The starting design was a 77-residue minibinder that laid two helices across the strands of its target, an OmpA-like transmembrane domain-containing outer membrane protein from Vibrionales.

Target sequence: MKLNKFILPIAAIFFVTQASAAPYIGASYLYSEYQAESDNTDFSDENSGYSLYLGYQINDLLSVEAGYADFVDTHKDFEHIYSDAWLASTKLTLPITIFDVYGRLGIGHFQSNLGDTDDIYYGVGTGVTLGPVRVALEYTMYEAKIVDNSYALSAEFRF

Starting design: SEIKKFLANLRAGLEVMGMILSLLKKKIDEKDAKAAQGGESPKERKKRLILKLFAAIFKRLHEIEMAKVEAAEAAAN

The predicted pose of the binder on its target:
Amino acid sequence: MKLNKFILPIAAIFFVTQASAAPYIGASYLYSEYQAESDNTDFSDENSGYSLYLGYQINDLLSVEAGYADFVDTHKDFEHIYSDAWLASTKLTLPITIFDVYGRLGIGHFQSNLGDTDDIYYGVGTGVTLGPVRVALEYTMYEAKIVDNSYALSAEFRF
Amino acid sequence: SEIKKFLANLRAGLEVMGMILSLLKKKIDEKDAKAAQGGESPKERKKRLILKLFAAIFKRLHEIEMAKVEAAEAAAN
């Protein structure tokens, strides 16, 4: 694959368009707990997923993020179980030394085999920043029909 | 100028934050109205109250940062 001839121009364009802002891109590994309810039977299970997001650092403490998360997409007992969302949030990050702690409050368009909803999600987490890279752990609660909460391991790159 | 471009970008970020907070307020008001109809569990009430605390904090921060940008824009003109 000849990536360097095509990736560098694309990266340069992205860098130039973001040069006057504090942008970042991130990805997460998600481990989510979800629930389904049928009649008098409840069950819960866990599933791994992913998210991809863009962020914009407003100042040292505040940022906004927008992205997509896939919480579950599997087949179980003749049914396709899926839950994903388009997410937008604001995040408050308080640096302590090389660590930070942060809170997130956002709204999502949650899509699932049980229907679509717009509702709120919120979370808390901690991260470390190592040059242009930040790694974070987050616990997030969702006001969605299927996904209830998630643990996330995230990596972010600042341009 | 470079200062005006910097302030415009900062304002753009805060405007996105404001839009998110506006959507959140609409959803929180819907949850308050539903709670007033009854049937809210104690667990649901605690979540709703914590959410309202978070929203108030982010709303106040947004107000503070908007005021700073507005003052800086006025000084740059």

The binder's first helix ran a hydrophobic stripe, from Leu10 to Leu24, over target residues including Ile58, Val64, Leu105 and Ile120. On its second helix, Phe58 and Leu61 sat against target Leu62 and Leu92. Polar contacts flanked this core: binder Lys31 formed salt bridges with target Asp119 and Glu143, and binder Glu65 hydrogen-bonded to target Asn59.

All structures were computed, and every binding outcome was inferred from them rather than measured. Each variant was made from, and compared with, the best design up to that point, called the working design.

## Variant 1: L61V

L61V made predicted binding stronger. On the second helix, valine touched target Leu62 and Leu92 just as leucine had, while binder Met17, Phe54 and Phe58 gained contacts with target Thr90, Leu105 and Arg104, respectively. The shorter side chain may have let its neighbours settle closer. The mutation was carried forward.

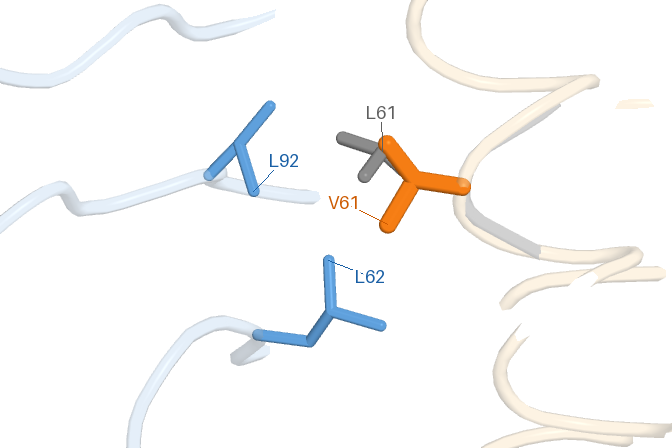
L61V beside target Leu62 and Leu92, with the old binder laid onto the new pose, the old side chain gray, the new one orange and target residues blue. These views use one predicted model apiece and draw its polar contacts as dashes; a bond that most other predictions lack is treated as absent in the text.

## Variant 2: V16L and A75L

In terms of modelled binding, V16L with A75L was neither a gain nor a loss. Leucine at first-helix position 16 met target Val64 as valine had, and position 75, near the binder's end, made no lasting contact with either side chain. Neither mutation was kept.

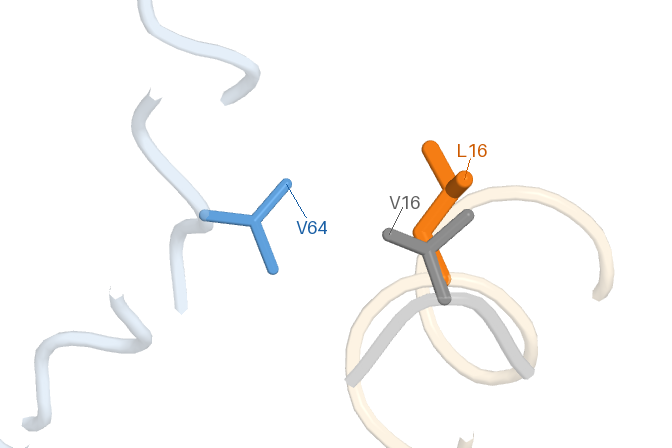
V16L next to target Val64.

## Variant 3: F6N and L14I

The variant carrying F6N and L14I was predicted to be a weaker binder. On the first helix, Ile14 only grazed target Ile58, where leucine had rested, and position 6 had no steady contact before or after. New contacts from binder Val16 and Met19 to the target's helix did not compensate. Either mutation could have caused the loss, and both were dropped.

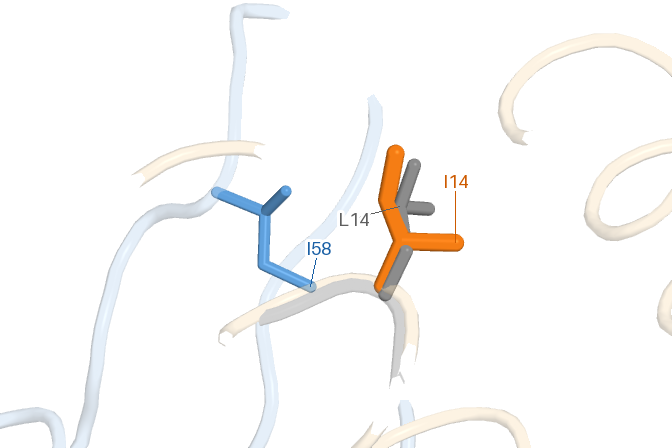
L14I near target Ile58, with the old binder overlaid on the new pose.

## Variant 4: L24V

L24V made computed binding much stronger. This first-helix residue kept its contacts with target Leu105, Gly106 and Ile120, and binder Lys27 came to rest on target Asp118. A compact side chain may fit better against this stretch of sheet, though the contacts hardly explain so large a gain. Val24 joined the working design.

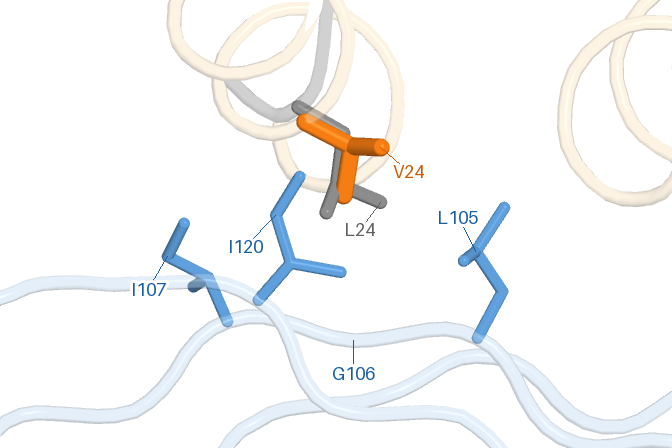
L24V among target Leu105, Gly106, Ile107 and Ile120.

## Variant 5: F58W

For predicted binding, F58W was a large step backward. Phenylalanine had spanned two target strands, covering Thr90 to Leu92 and Gly103 to Leu105. Tryptophan hydrogen-bonded to Thr90 but left Lys91, and the binder's first helix lost contacts with target Tyr56, Ile58 and Gly106. The larger ring probably disturbed how the helices sat, despite new salt bridges elsewhere. Phe58 stayed.

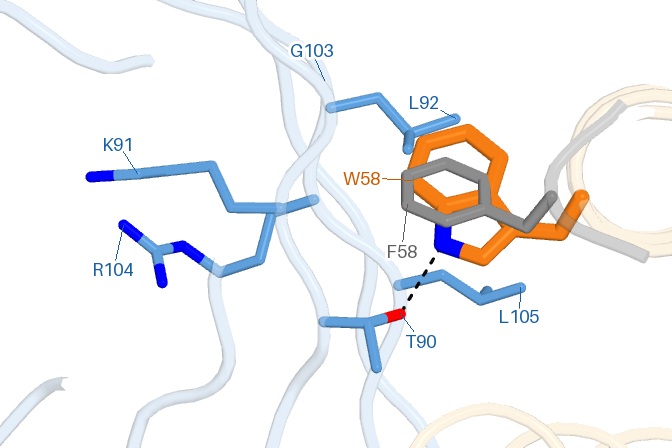
F58W over target Thr90 to Leu92 and Gly103 to Leu105.

## Variant 6: L23I

The L23I variant was expected to bind about as well as the working design. Isoleucine retained target Ile107 and also reached target Lys5, Phe6 and Pro9. Further along the first helix, however, Val24 lost target Gly106 and Lys27 no longer leaned on target Asp118, so the changes may have cancelled out. Leu23 was retained.

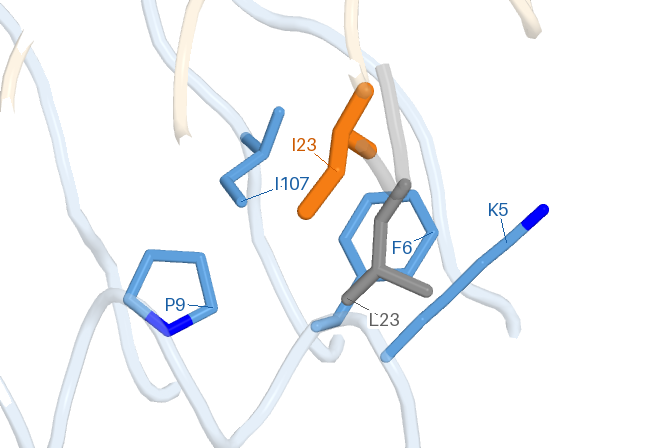
L23I with target Lys5, Phe6, Pro9 and Ile107.

## Variant 7: L51A and A55Y

Together, L51A and A55Y strengthened predicted binding. On the second helix, Ala51 still touched target Ile120 and Tyr122, while Tyr55 lay against target Leu105, which alanine had scarcely reached. Binder Lys43 gained a salt bridge to target Asp148, and binder Lys47 gained hydrogen bonds to target Tyr122 and Tyr142. Moving bulk one turn along the helix may have seated it better, but the two effects were not separated. Both mutations were carried forward.

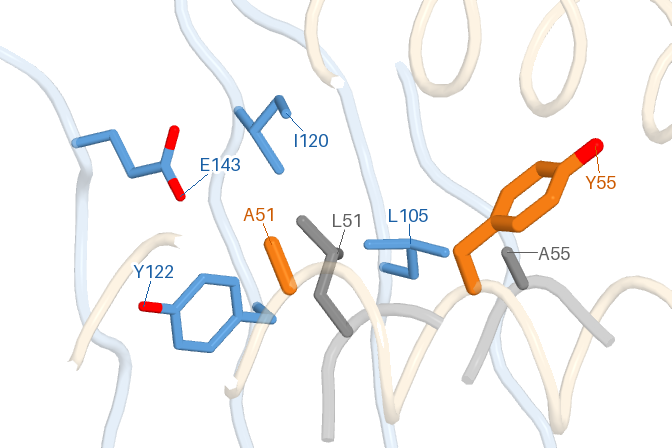
L51A and A55Y with target Leu105, Ile120, Tyr122 and Glu143.

## Variant 8: K47R

In computed binding, K47R brought neither gain nor loss. Arginine preserved the positive charge on the second helix, the salt bridge to target Asp148 and the hydrogen bonds to target Tyr122 and Tyr142. The bond to the Asp148 backbone disappeared, as did binder Lys31's salt bridge to target Glu143, at no evident net cost. Lys47 remained.

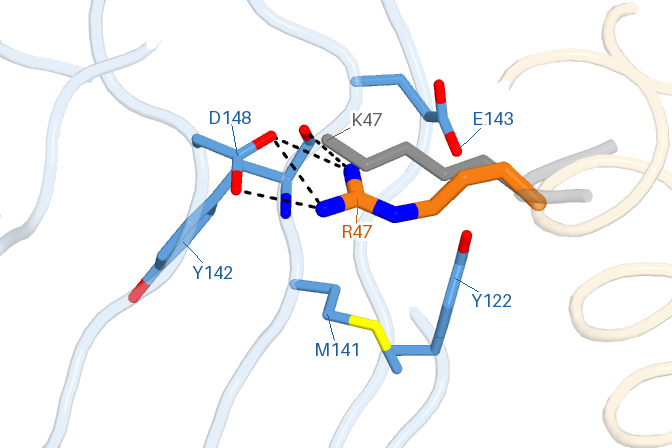
K47R among target Tyr122, Met141, Tyr142, Glu143 and Asp148.

## Variant 9: L10I

With L10I, the design was modelled as a similarly effective binder. Leucine had rested on target Ile58 and isoleucine merely brushed it, suggesting that close packing mattered little this early in the first helix. The mutation was not adopted.

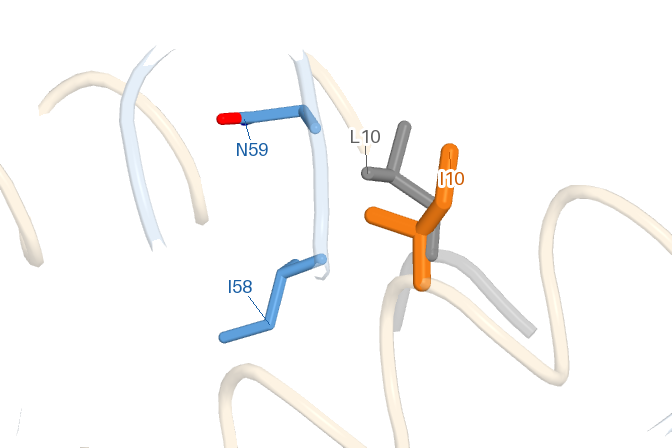
L10I near target Ile58 and Asn59.

## Variant 10: Y55L

Y55L left predicted binding essentially unchanged. Leucine covered target Leu105 as tyrosine had, although binder Ala51 lost touch with target Ile120. This nonpolar contact apparently required neither an aromatic ring nor a hydroxyl. The working design kept Tyr55.

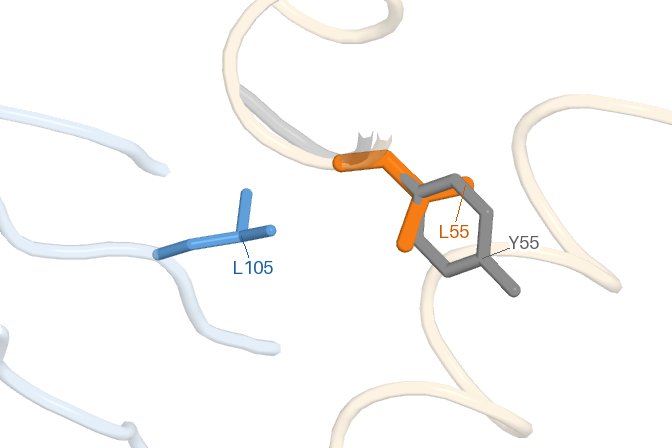
Y55L beside target Leu105.

## Variant 11: M17Q and K59L

In terms of expected binding, M17Q with K59L was level with the working design. Methionine on the first helix had touched target Leu62 and Thr90. Glutamine gave up Leu62 but added a hydrogen bond to Thr90, plausibly an even trade. Binder position 59 had no persistent contact in either form. Neither mutation was kept.

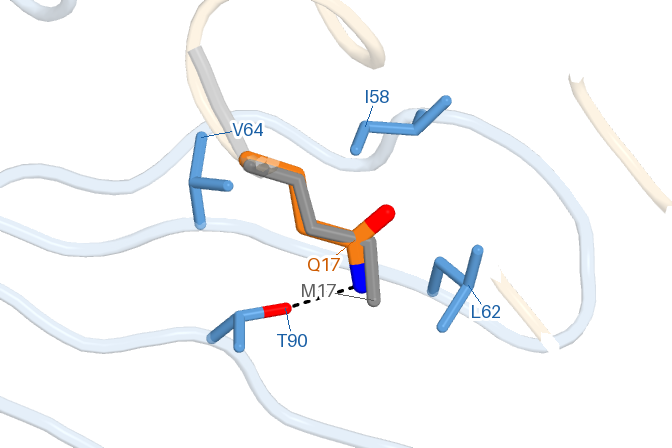
M17Q with target Ile58, Leu62, Val64 and Thr90.

## Variant 12: I20T

The I20T variant was predicted to bind about equally well. Midway along the first helix, isoleucine had contacted target Val64, Ala88 and Ser89, whereas the smaller, more polar threonine held only Ser89. The contacts do not explain why this was tolerated. Ile20 stayed.

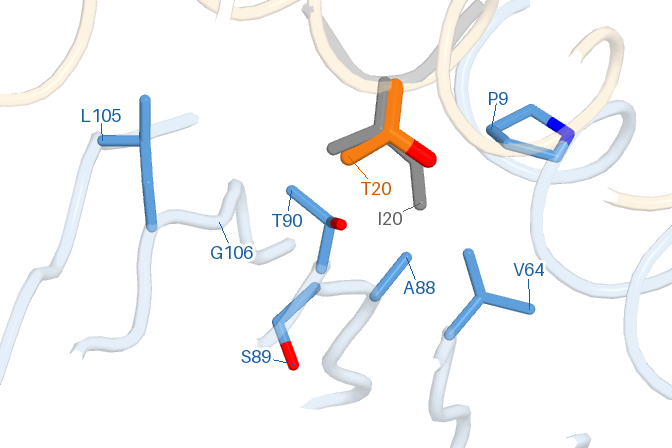
I20T and nearby target residues, including Val64, Ala88 and Ser89.

## Variant 13: L23M

L23M made no real difference to modelled binding. Methionine took over leucine's contact with target Ile107. As with isoleucine earlier, a nonpolar side chain of similar size seemed sufficient. The mutation was set aside.

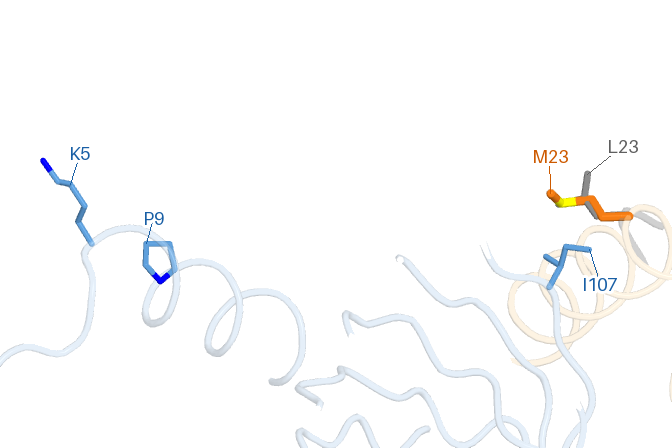
L23M near target Lys5, Pro9 and Ile107.

## Variant 14: L21W and F58I

For computed binding, L21W with F58I was a major setback. Binder Trp21 pressed against target Thr90 and Leu105, which leucine had only skimmed, but Ile58 retained just target Leu92 from phenylalanine's broad footprint. Losing the flat ring is a plausible cause, although the added bulk at position 21 could also be responsible. Both were discarded.

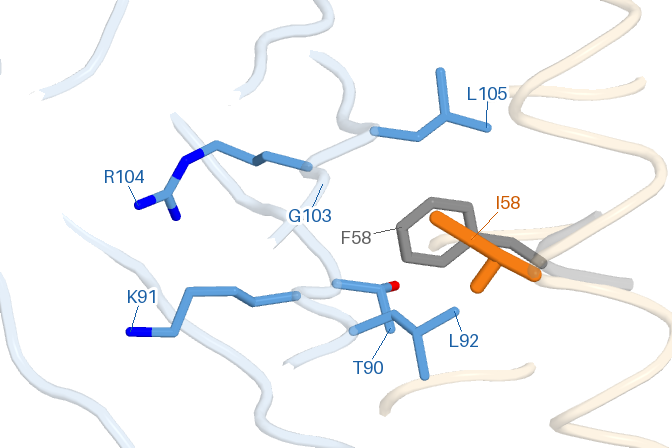
F58I over target Thr90 to Leu92 and Gly103 to Leu105.

## Variant 15: E65D

E65D gave a binder predicted to match the working design. Late in the second helix, the shorter aspartate still hydrogen-bonded to target Asn59 but no longer touched target Leu62, a contact that therefore seemed dispensable. Glu65 was retained.

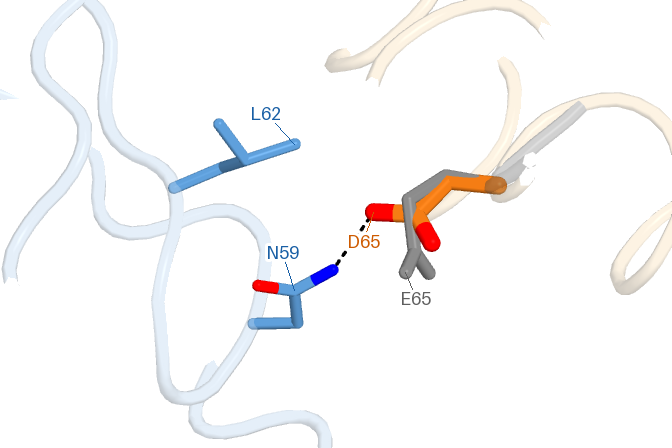
E65D with target Asn59 and Leu62, the old binder superimposed on the new pose.

## Variant 16: K47R and E65Q

Combining K47R and E65Q left expected binding about the same. Arg47 again paired with target Asp148, and Gln65 kept glutamate's contacts with target Asn59 and Leu62. An amide can also hydrogen-bond to asparagine, which may be why the charge at position 65 could go. Neither mutation was adopted.

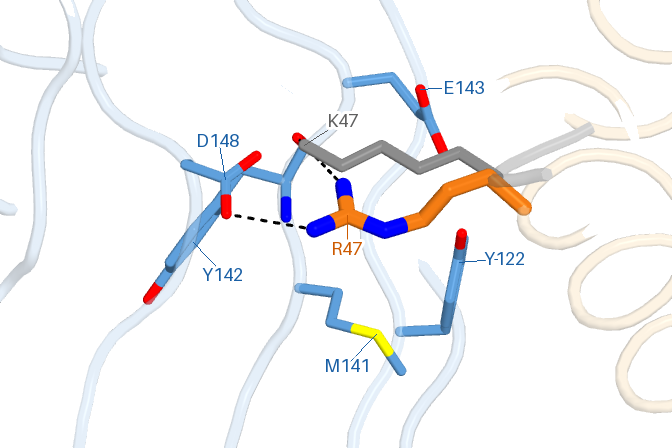
K47R beside target Tyr122, Met141, Tyr142, Glu143 and Asp148.

## Variant 17: K43L and E65D

In predicted binding, K43L with E65D was neither an advance nor a retreat. Leucine on the second helix removed the salt bridge to target Asp148, while Asp65 maintained the hydrogen bond to target Asn59. The Lys43 bridge appeared to add little, perhaps because binder Lys47 also engaged Asp148. The working design was unchanged.

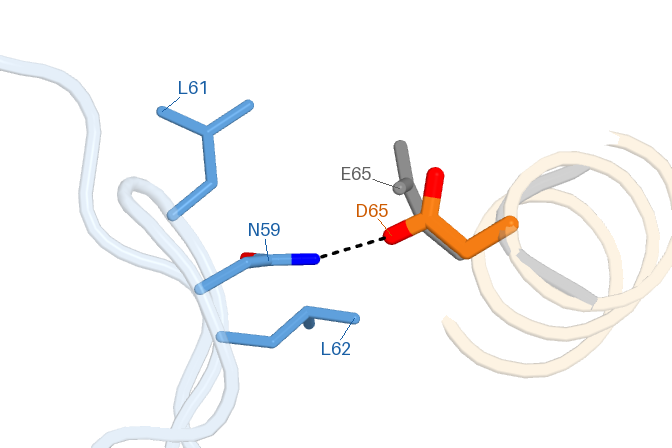
E65D near target Asn59, Leu61 and Leu62.

## Variant 18: V16W

The V16W variant was computed to be a comparable binder. Valine had touched target Ala12, Ile13 and Val64, and tryptophan met target Ile10 instead. Since leucine had also been tolerated, this position seemed to have room for larger side chains. Val16 stayed.

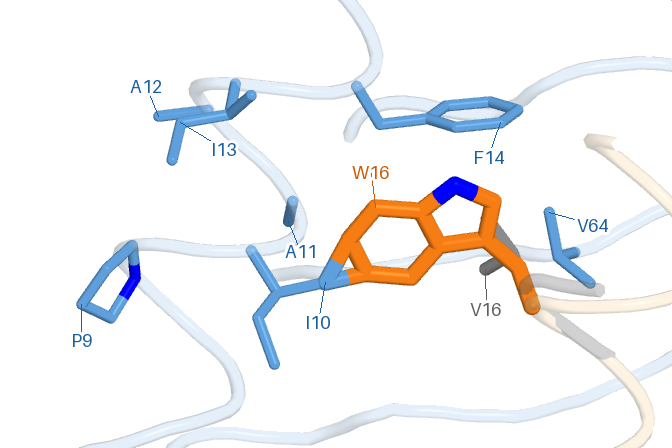
V16W with target Pro9 to Phe14 and Val64.

## Variant 19: L14F

L14F made predicted binding no stronger or weaker. Phenylalanine preserved the contact with target Ile58 and extended to target Leu62, so this hydrophobic patch appeared to accept a ring without rewarding it. The mutation was not kept.

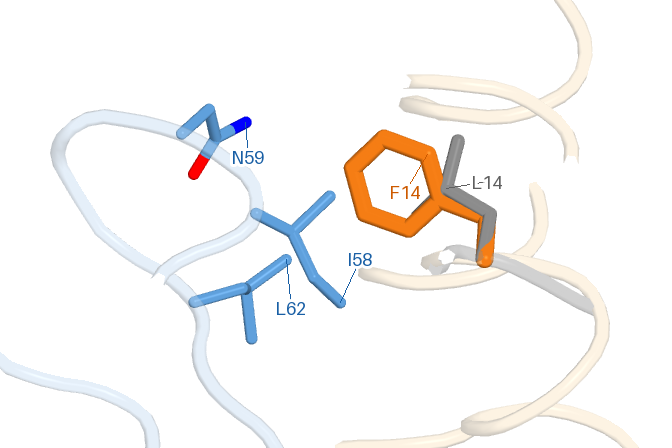
L14F beside target Ile58, Asn59 and Leu62.

## The final design

The best design overall was variant 7, which carried L24V, L51A, A55Y and L61V. It was predicted to bind far better than the starting design, and its interface was modelled with confidence.

Final sequence: SEIKKFLANLRAGLEVMGMILSLVKKKIDEKDAKAAQGGESPKERKKRLIAKLFYAIFKRVHEIEMAKVEAAEAAAN

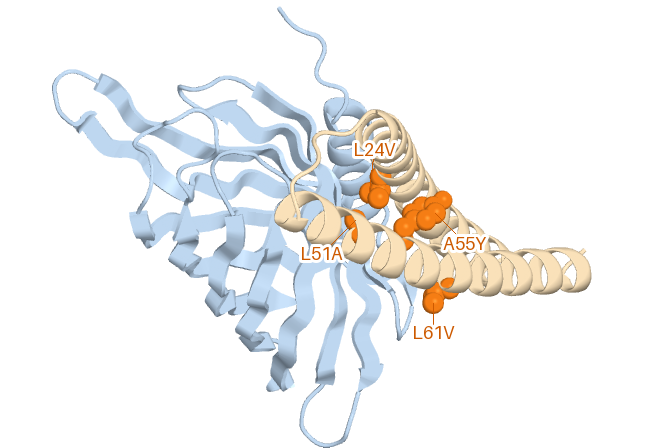
The whole final complex, with the target pale blue, the binder pale orange and the side chains that differ from the start as orange spheres.

## What the target wants

The predictions favor a closely fitted hydrophobic face against the target's strands. At its centre, binder Phe58 spans the strands bearing target Leu92 and Leu105, with binder Phe54 alongside. Valine is preferred to leucine at binder position 61 and especially at 24. A small residue at 51 paired with a larger one at 55, either tyrosine or leucine, is also favored.

Around this core, the models place positive side chains at binder positions 31 and 47 against target Asp119, Glu143 and Asp148, although neither charge was ever removed. Position 65 can reach target Asn59 with glutamate, aspartate or glutamine. Binder positions 10, 14, 16, 17, 20 and 23 extend the nonpolar face, and each tolerated at least one substitution without benefit.

The predictions argue most strongly against tryptophan at 58 and the pairing of L21W with F58I, and also disfavor F6N with L14I. Extra bulk or extra contacts alone did not reliably improve predicted binding, whereas every improvement included shortening a leucine at the interface.